# Shaping a nanobody to a DUF985 domain-containing protein

The site on this DUF985 domain-containing protein mixes prolines and aromatic rings with charged side chains. A binder must cover the nonpolar surfaces without stranding polar groups that give up their water. Every binding effect described here is a prediction from modeled structures, not a measurement.

Target sequence: MEVCVHQRASTLIEKLNLKPHPEGGHFAEVYRSSSTVQPYDDRSERSAVTTIYFLLLAGELSRWHQVCSDELWHHYEGSPLELQLIDPQTWERKCLLLGPEGSGGEAVRVVPGGCWQAARTTGEYTLVGCTVAPGFEYGDYKLFFEDSDEVEEIRRRFPELTGFL

Starting nanobody sequence: QVQLQESGGGLVQAGGSLRLSCTYSGQTSDIFLMGWFRQAPGKERETVATIDADDDSTQYADAVKGRFTISRDNAKDTVYLEMNSLKPEDTAVYYCASLIYKVGKGSRWNWGQGTQVTVSS

Structure prediction before any mutation:
Amino acid sequence: MEVCVHQRASTLIEKLNLKPHPEGGHFAEVYRSSSTVQPYDDRSERSAVTTIYFLLLAGELSRWHQVCSDELWHHYEGSPLELQLIDPQTWERKCLLLGPEGSGGEAVRVVPGGCWQAARTTGEYTLVGCTVAPGFEYGDYKLFFEDSDEVEEIRRRFPELTGFL
Amino acid sequence: QVQLQESGGGLVQAGGSLRLSCTYSGQTSDIFLMGWFRQAPGKERETVATIDADDDSTQYADAVKGRFTISRDNAKDTVYLEMNSLKPEDTAVYYCASLIYKVGKGSRWNWGQGTQVTVSS
Repeated sequence: MEVCVHQRASTLIEKLNLKPHPEGGHFAEVYRSSSTVQPYDDRSERSAVTTIYFLLLAGELSRWHQVCSDELWHHYEGSPLELQLIDPQTWERKCLLLGPEGSGGEAVRVVPGGCWQAARTTGEYTLVGCTVAPGFEYGDYKLFFEDSDEVEEIRRRFPELTGFL
Repeated sequence: QVQLQESGGGLVQAGGSLRLSCTYSGQTSDIFLMGWFRQAPGKERETVATIDADDDSTQYADAVKGRFTISRDNAKDTVYLEMNSLKPEDTAVYYCASLIYKVGKGSRWNWGQGTQVTVSS
């Protein structure tokens, strides 16, 4: 039995040519700068900036992951998005709401590079922009797998957050 | 529903080359990304290389850029990892993985059983 996809979400997938994303949801790369920068860490050169559309539907997750660079989340459309952050240097945890004026959230949220992050929509769908600088490569990205140390730390320290695994 | 089988691992001297192969089968139309990952003893699994199932665009970890090449042969349902200029630091179990999407379930990585690569000095 096929799960019904929200009509607006289906339209967005078609109009924006979105495809499935490794952490969950759907995305399309909007821009990858042809200018390069040398990151301040040990990485080789990266694009100066990349940005994507990212769409999460009810029941989908952006599962726990980290990215080496800073990542900005911009709310575009749909329900507010729940964004969970863990700082693995301090173990400080934050639950942020990304949403339009009047939602109780902010339209722009920043995840500093190296922080652990996960997300889900609070409604039928949420369309966001995700901008990464220095630009995104899969080599900078770590989705936390079942047998990873990060998942063990999440289960131990934040058992209430395992629903994002 | 997607089955992955790696082959081509083994023992090789530093500076040598190996080619890993991964055959995939089953519900392969659900695959939108393929990749090679590795896990050295006492280390976490890390990305080595990925290849996009639609346009064959590739990305590589910094440690392997210029030495490793990922490629696909759709006629054989096979993904390859050509590994050149091997170093002892490349010693690991190498896993083939496919990223699949199912409506209502989201995206999931599907893993092979792994093939050992050992690079001796």

Numbering is sequential along each chain rather than by an antibody scheme. Residues are the binder's unless assigned to the target. Each step alters the working design, the best so far, and is judged against it.

## The CDR2 loop

The first substitution is D to G at position 56, where the aspartate has no steady target contact. Introduced into the binder, it gives an affinity predicted to be conserved. Glycine makes no steady contact either, so this side chain seems dispensable. The working design is unchanged.

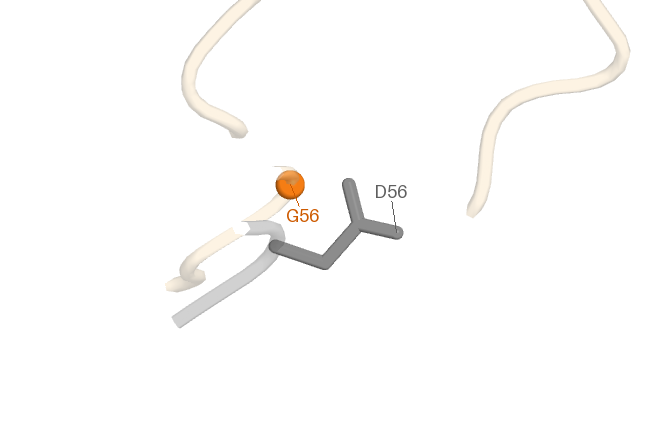
D to G at position 56, with the old side chain gray and the new orange; target residues, blue in close-ups, are too distant to be drawn. Each close-up shows one of several predicted models, with close polar atoms joined by dashes; some don't hold up in repeat predictions, and the text doesn't count them.

Next comes D to Y at position 54, another aspartate without a lasting partner. Predicted affinity declines from that of the working design, and D54 stays. The variant has no reliable modeled placement, and the contacts do not explain the loss.

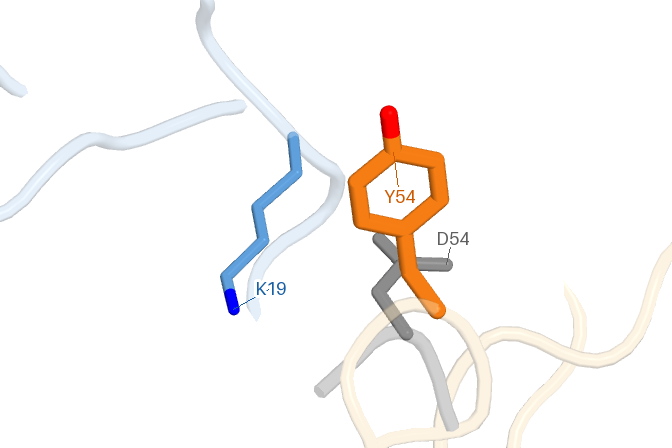
D to Y at position 54, with target K19.

## Contacts around target P20, H21 and K19

This step pairs F to M at position 32, in CDR1, with W to V at position 109, in CDR3. F32 rests on target P20 and H21, and W109 on target F145. The mutant should bind far less avidly and is discarded. No dependable pose emerges. Losing aromatic surface is a plausible cause, but neither substitution can be blamed alone.

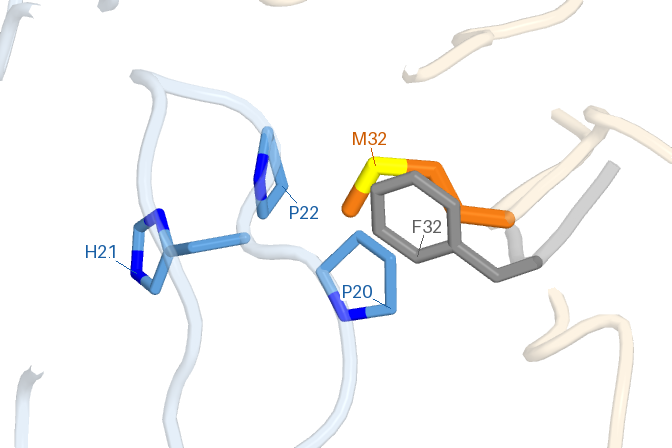
F to M at position 32, with target P20, H21 and P22.

S to M at position 107 replaces a CDR3 serine that hydrogen bonds to the backbone of target H21 and, through its own backbone, to target R63. Carrying it, the nanobody is predicted to be a far weaker binder, so serine stays. The model cannot place this variant with confidence. Methionine lacks a hydroxyl and is probably too long for a spot so near the target backbone.

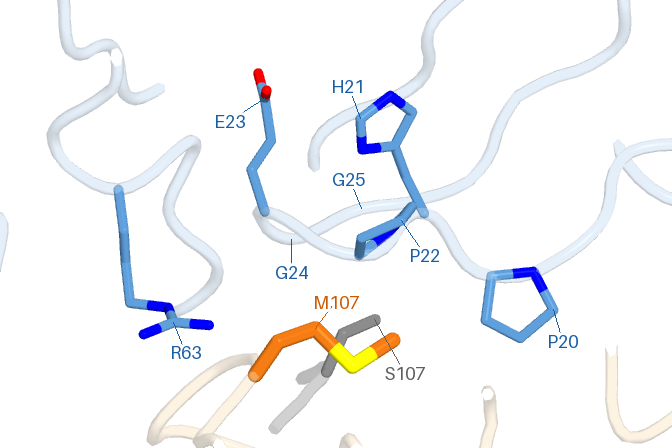
S to M at position 107, with target P20 through G25 and R63.

D to N at position 52 alters a CDR2 residue that forms a salt bridge with target K19. If the binder acquires it, the complex is expected to be less stable, and D52 is retained. The binding geometry becomes uncertain. Asparagine keeps the shape but lacks the charge, suggesting that the ion pair matters.

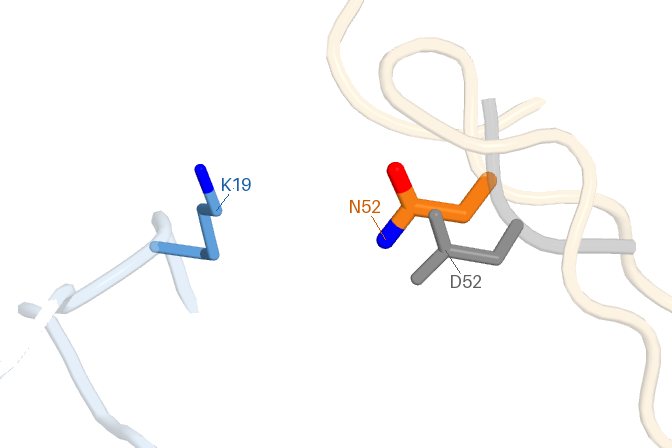
D to N at position 52, with target K19.

## The Y138 patch and the CDR3 rim

Q to S at position 59 shortens a CDR2 residue that lies against target E137 and Y138 and hydrogen bonds to the Y138 backbone. Following this substitution, the binder is predicted to bind about as strongly as before. Serine gives up E137 but preserves both interactions with Y138, which may be enough. The working design keeps Q59.

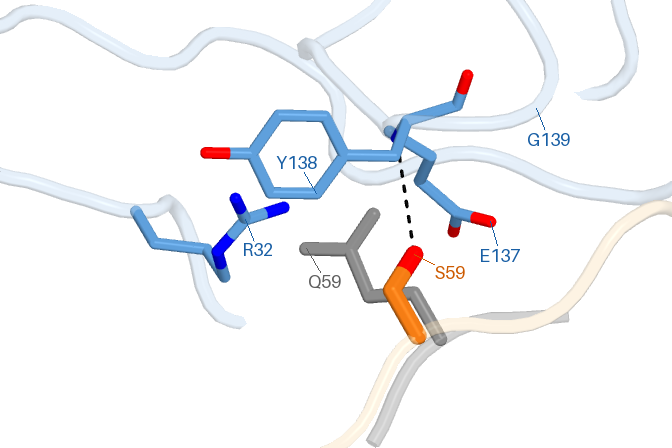
Q to S at position 59, with target R32, E137, Y138 and G139.

The next step combines Q to I at position 59 with G to E at position 104, a CDR3 glycine that grazes target V3. Together they give a predicted affinity that is compromised, and both are dropped. No trustworthy pose results. Isoleucine cannot make a side-chain hydrogen bond, and glutamate adds charge and restricts the loop, so either could be responsible.

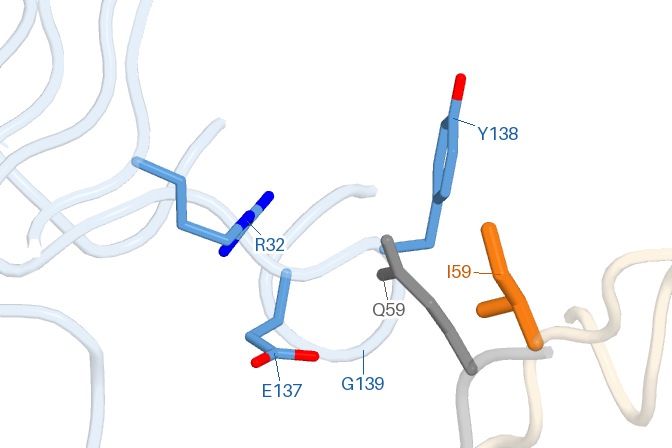
Q to I at position 59, with target R32, E137, Y138 and G139.

L to M at position 33 accompanies Y to F at position 101. L33, in CDR1, touches target Y138; Y101, in CDR3, covers target P20 and H26 and hydrogen bonds to target E60. Computed affinity shows no real departure from the working design, which stands. Both replacements keep their packing while the bond to E60 disappears, suggesting that the ring matters more than its hydroxyl.

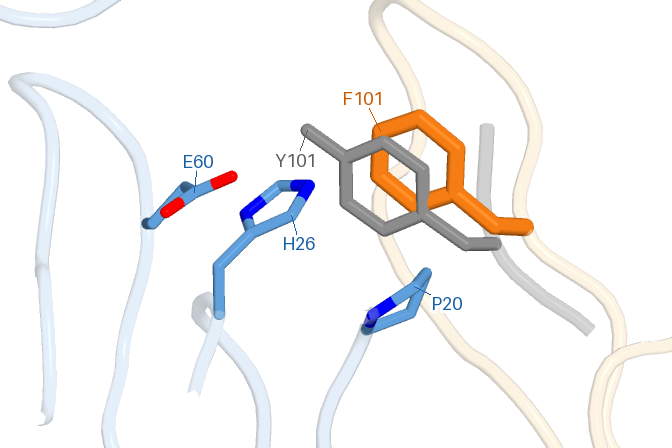
Y to F at position 101, with target P20, H26 and E60.

T to D at position 50 changes a CDR2 residue nestled against target Y138. The mutant should bind more avidly, and it becomes the working design. D50 keeps the packing and adds a hydrogen bond to Y138, the likely source of the gain, since a carboxylate is a good acceptor for a tyrosine hydroxyl. T47 also comes to rest on Y138, while L33 leaves it and Q59 loses its bond to that backbone.

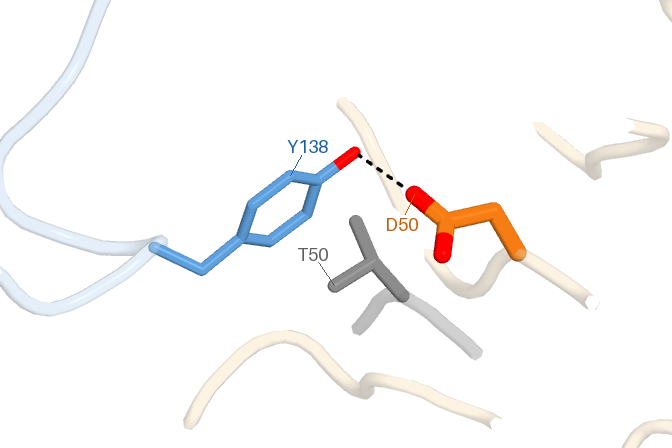
T to D at position 50, with target Y138.

Y to G at position 101 is tried with G to A at position 104. Y101 now rests on target P20, H26 and E60, and G104 brushes target A58, G59 and E60. With both substitutions, the nanobody is predicted to be a weaker binder, and neither is kept. Its placement is unresolved. Removing the ring probably uncovers nonpolar surface, though alanine may also hinder the loop.

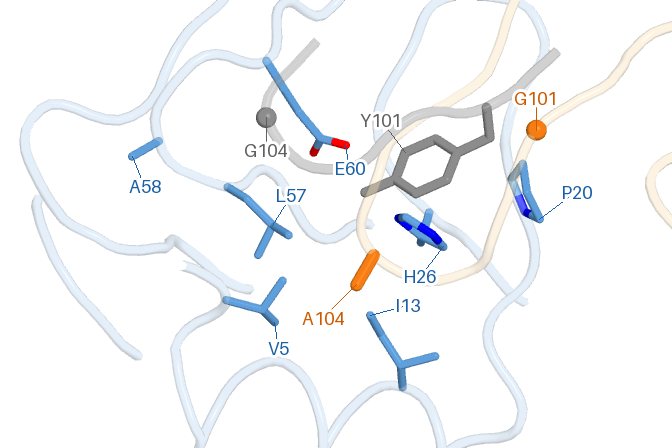
Y to G at position 101 and G to A at position 104, with target residues including P20, H26, L57 and E60.

K to S at position 105 removes a CDR3 lysine that only skims target G59 and E60. The modeled complex is about as stable as before, so the lysine remains. Serine finds no steady partner, and this position appears peripheral.

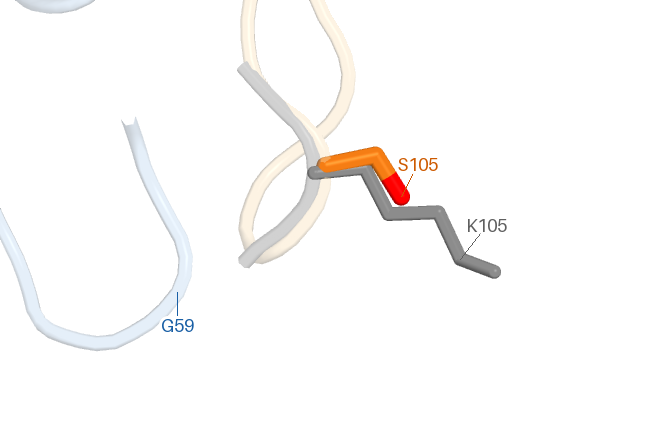
K to S at position 105, with target G59.

## The surface from target P20 to F145

F to I at position 32 replaces a ring that, in the current model, touches target P20. Afterward, the binder is expected to bind about as strongly, and F32 is kept. Isoleucine still packs on P20, so a branched hydrocarbon can apparently serve here.

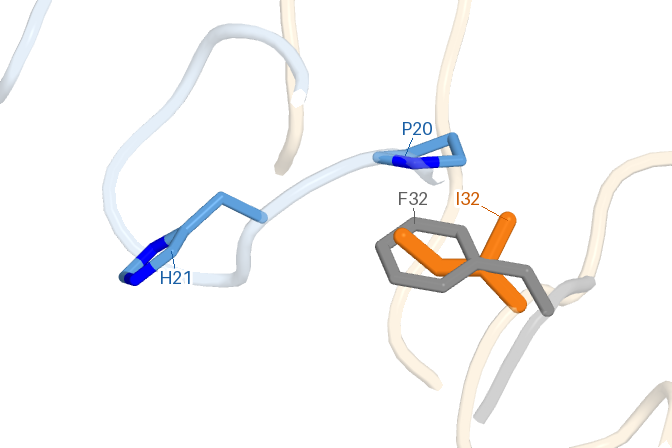
F to I at position 32, with target P20 and H21.

W to Y at position 109 exchanges the ring that lies on target F145. Introduced alone, it gives an affinity predicted to be improved, and it joins the working design. Y109 contacts both target L143 and F145. Meanwhile F32 reaches target P22, and the G104 backbone hydrogen bonds to target E60. The smaller ring may let the loops settle closer while preserving aromatic contact.

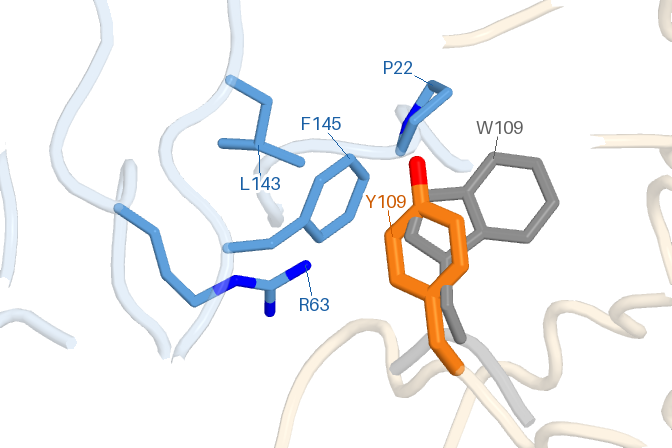
W to Y at position 109, with target P22, R63, L143 and F145.

S to T at position 107 adds a methyl group to the serine, which bonds to target H21 and R63 and now also touches target P22. Predicted affinity improves over the working design, and threonine is adopted. T107 keeps the H21 bond and the P22 contact, though the R63 bond is absent from this model, and Y109 gains a hydrogen bond to the P22 backbone. Unlike methionine, threonine retains the hydroxyl and adds little bulk, and its branching may steady the loop.

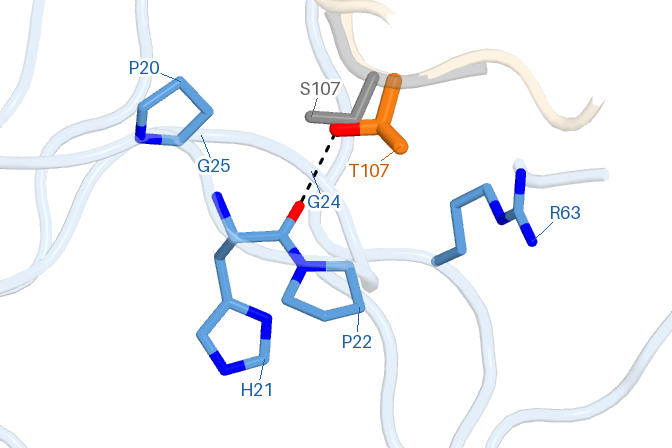
S to T at position 107, with target P20, H21, P22, G24, G25 and R63.

L to F at position 99 is combined with Y to W at position 101. L99, in CDR3, touches target P22, and Y101 covers target P20, H26 and E60. This mutant should bind more avidly, and both substitutions are carried forward. F99 spans target P22 and F145. W101 still packs on P20 and H26 and bonds to E60, but also reaches target V5 and L57. Y109 shifts its hydrogen bond to the backbone of target E146. Broader nonpolar coverage probably explains the gain, which cannot be apportioned between the rings.

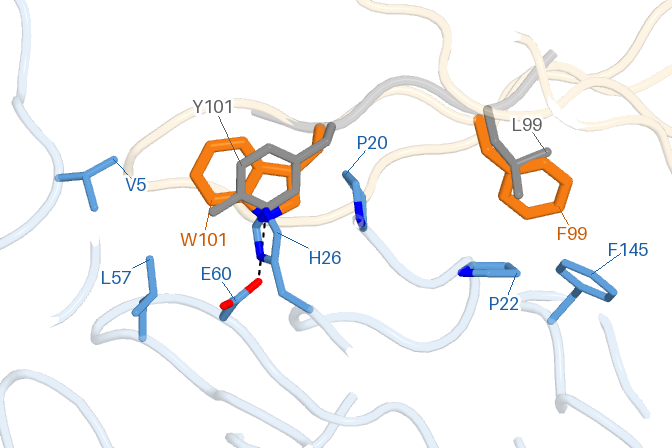
L to F at position 99 and Y to W at position 101, with target V5, P20, P22, H26, L57, E60 and F145.

F to L at position 32 comes with Q to W at position 59. F32 now lies across target P20, H21 and P22, and Q59 touches target Y138. Carrying both, the nanobody is predicted to be a far weaker binder, and the pair is rejected. No convincing pose is found. Tryptophan may crowd Y138, or leucine may cover too little, although isoleucine was tolerated at position 32 in an earlier design.

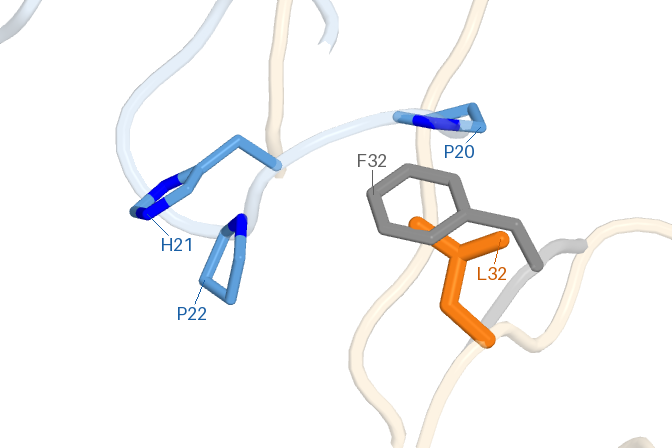
F to L at position 32, with target P20, H21 and P22.

F to H at position 32 puts a polar ring in place of the one covering those same target residues. With it, the complex is expected to be far less stable, so F32 stays. H32 retains only P20, while F99 takes up target P20 and H21 and loses target F145. Histidine probably suits this nonpolar seat poorly and unsettles the neighboring packing.

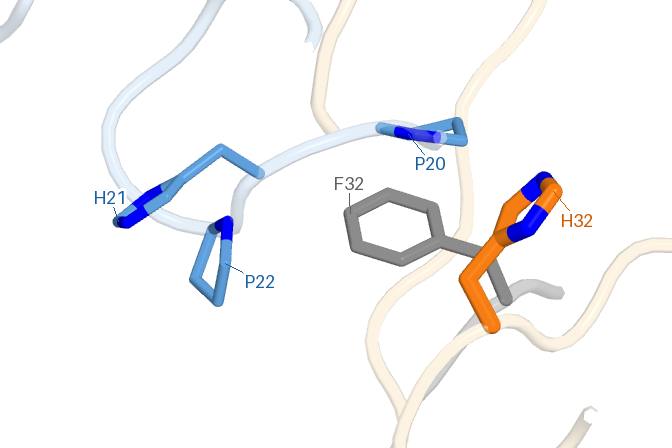
F to H at position 32, with target P20, H21 and P22.

F to K at position 32 is paired with F to H at position 99, replacing the rings that meet at target P22. Following these substitutions, the binder is predicted to bind far more weakly, and both are discarded. The pose is again uncertain. Burying polar groups against proline is likely costly, though the separate effects are unknown.

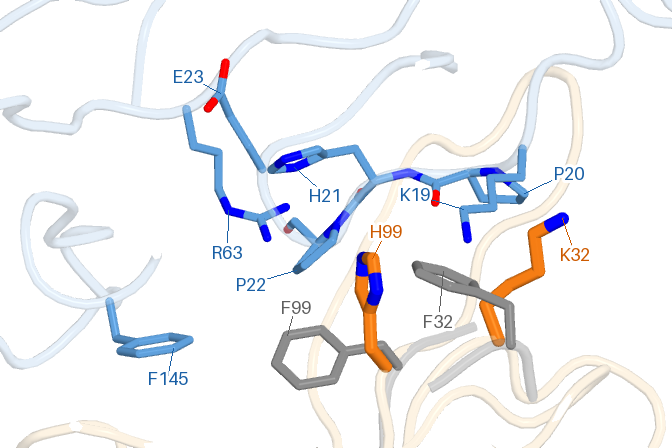
F to K at position 32 and F to H at position 99, laid onto the working design's pose, with target residues including K19, P20, P22 and F145.

## What the target asks of a binder

The best design carries D50, F99, W101, T107 and Y109. It is predicted to bind far better than the starting nanobody, with a confidently modeled interface.

Final sequence: QVQLQESGGGLVQAGGSLRLSCTYSGQTSDIFLMGWFRQAPGKERETVADIDADDDSTQYADAVKGRFTISRDNAKDTVYLEMNSLKPEDTAVYYCASFIWKVGKGTRYNWGQGTQVTVSS

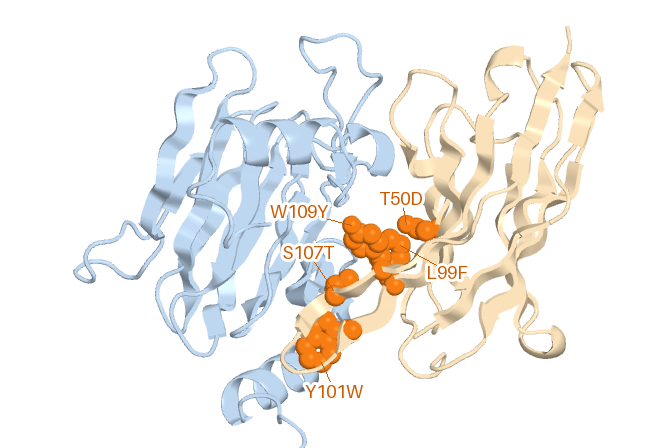
The whole final complex, with the target pale blue, the binder pale orange and side chains that differ from the start as orange spheres.

The predictions favor nonpolar cover over target P20, H21 and P22, supplied by F32 and F99, with a broad ring at position 101 reaching target V5, H26 and L57. Target F145 is met by aromatic side chains: F37, F99, W111 and position 109, where tyrosine is preferred to tryptophan.

Polar groups are favored where they have specific partners: a small hydroxyl-bearing residue at 107, best threonine, for the target H21 backbone, and aspartates at 50 and 52 for target Y138 and K19. Framework E44 and R45 pair with target K142 and D147, though their importance is untested. Positions 56 and 105 appear to contribute little.

The models argue against histidine at 32, methionine at 107, tyrosine at 54 and loss of the charge at 52. Less certainly, because these changes came in pairs, they discourage removing the rings at 101 or 109, a polar residue at 99, bulky nonpolar residues at 59 and replacing G104.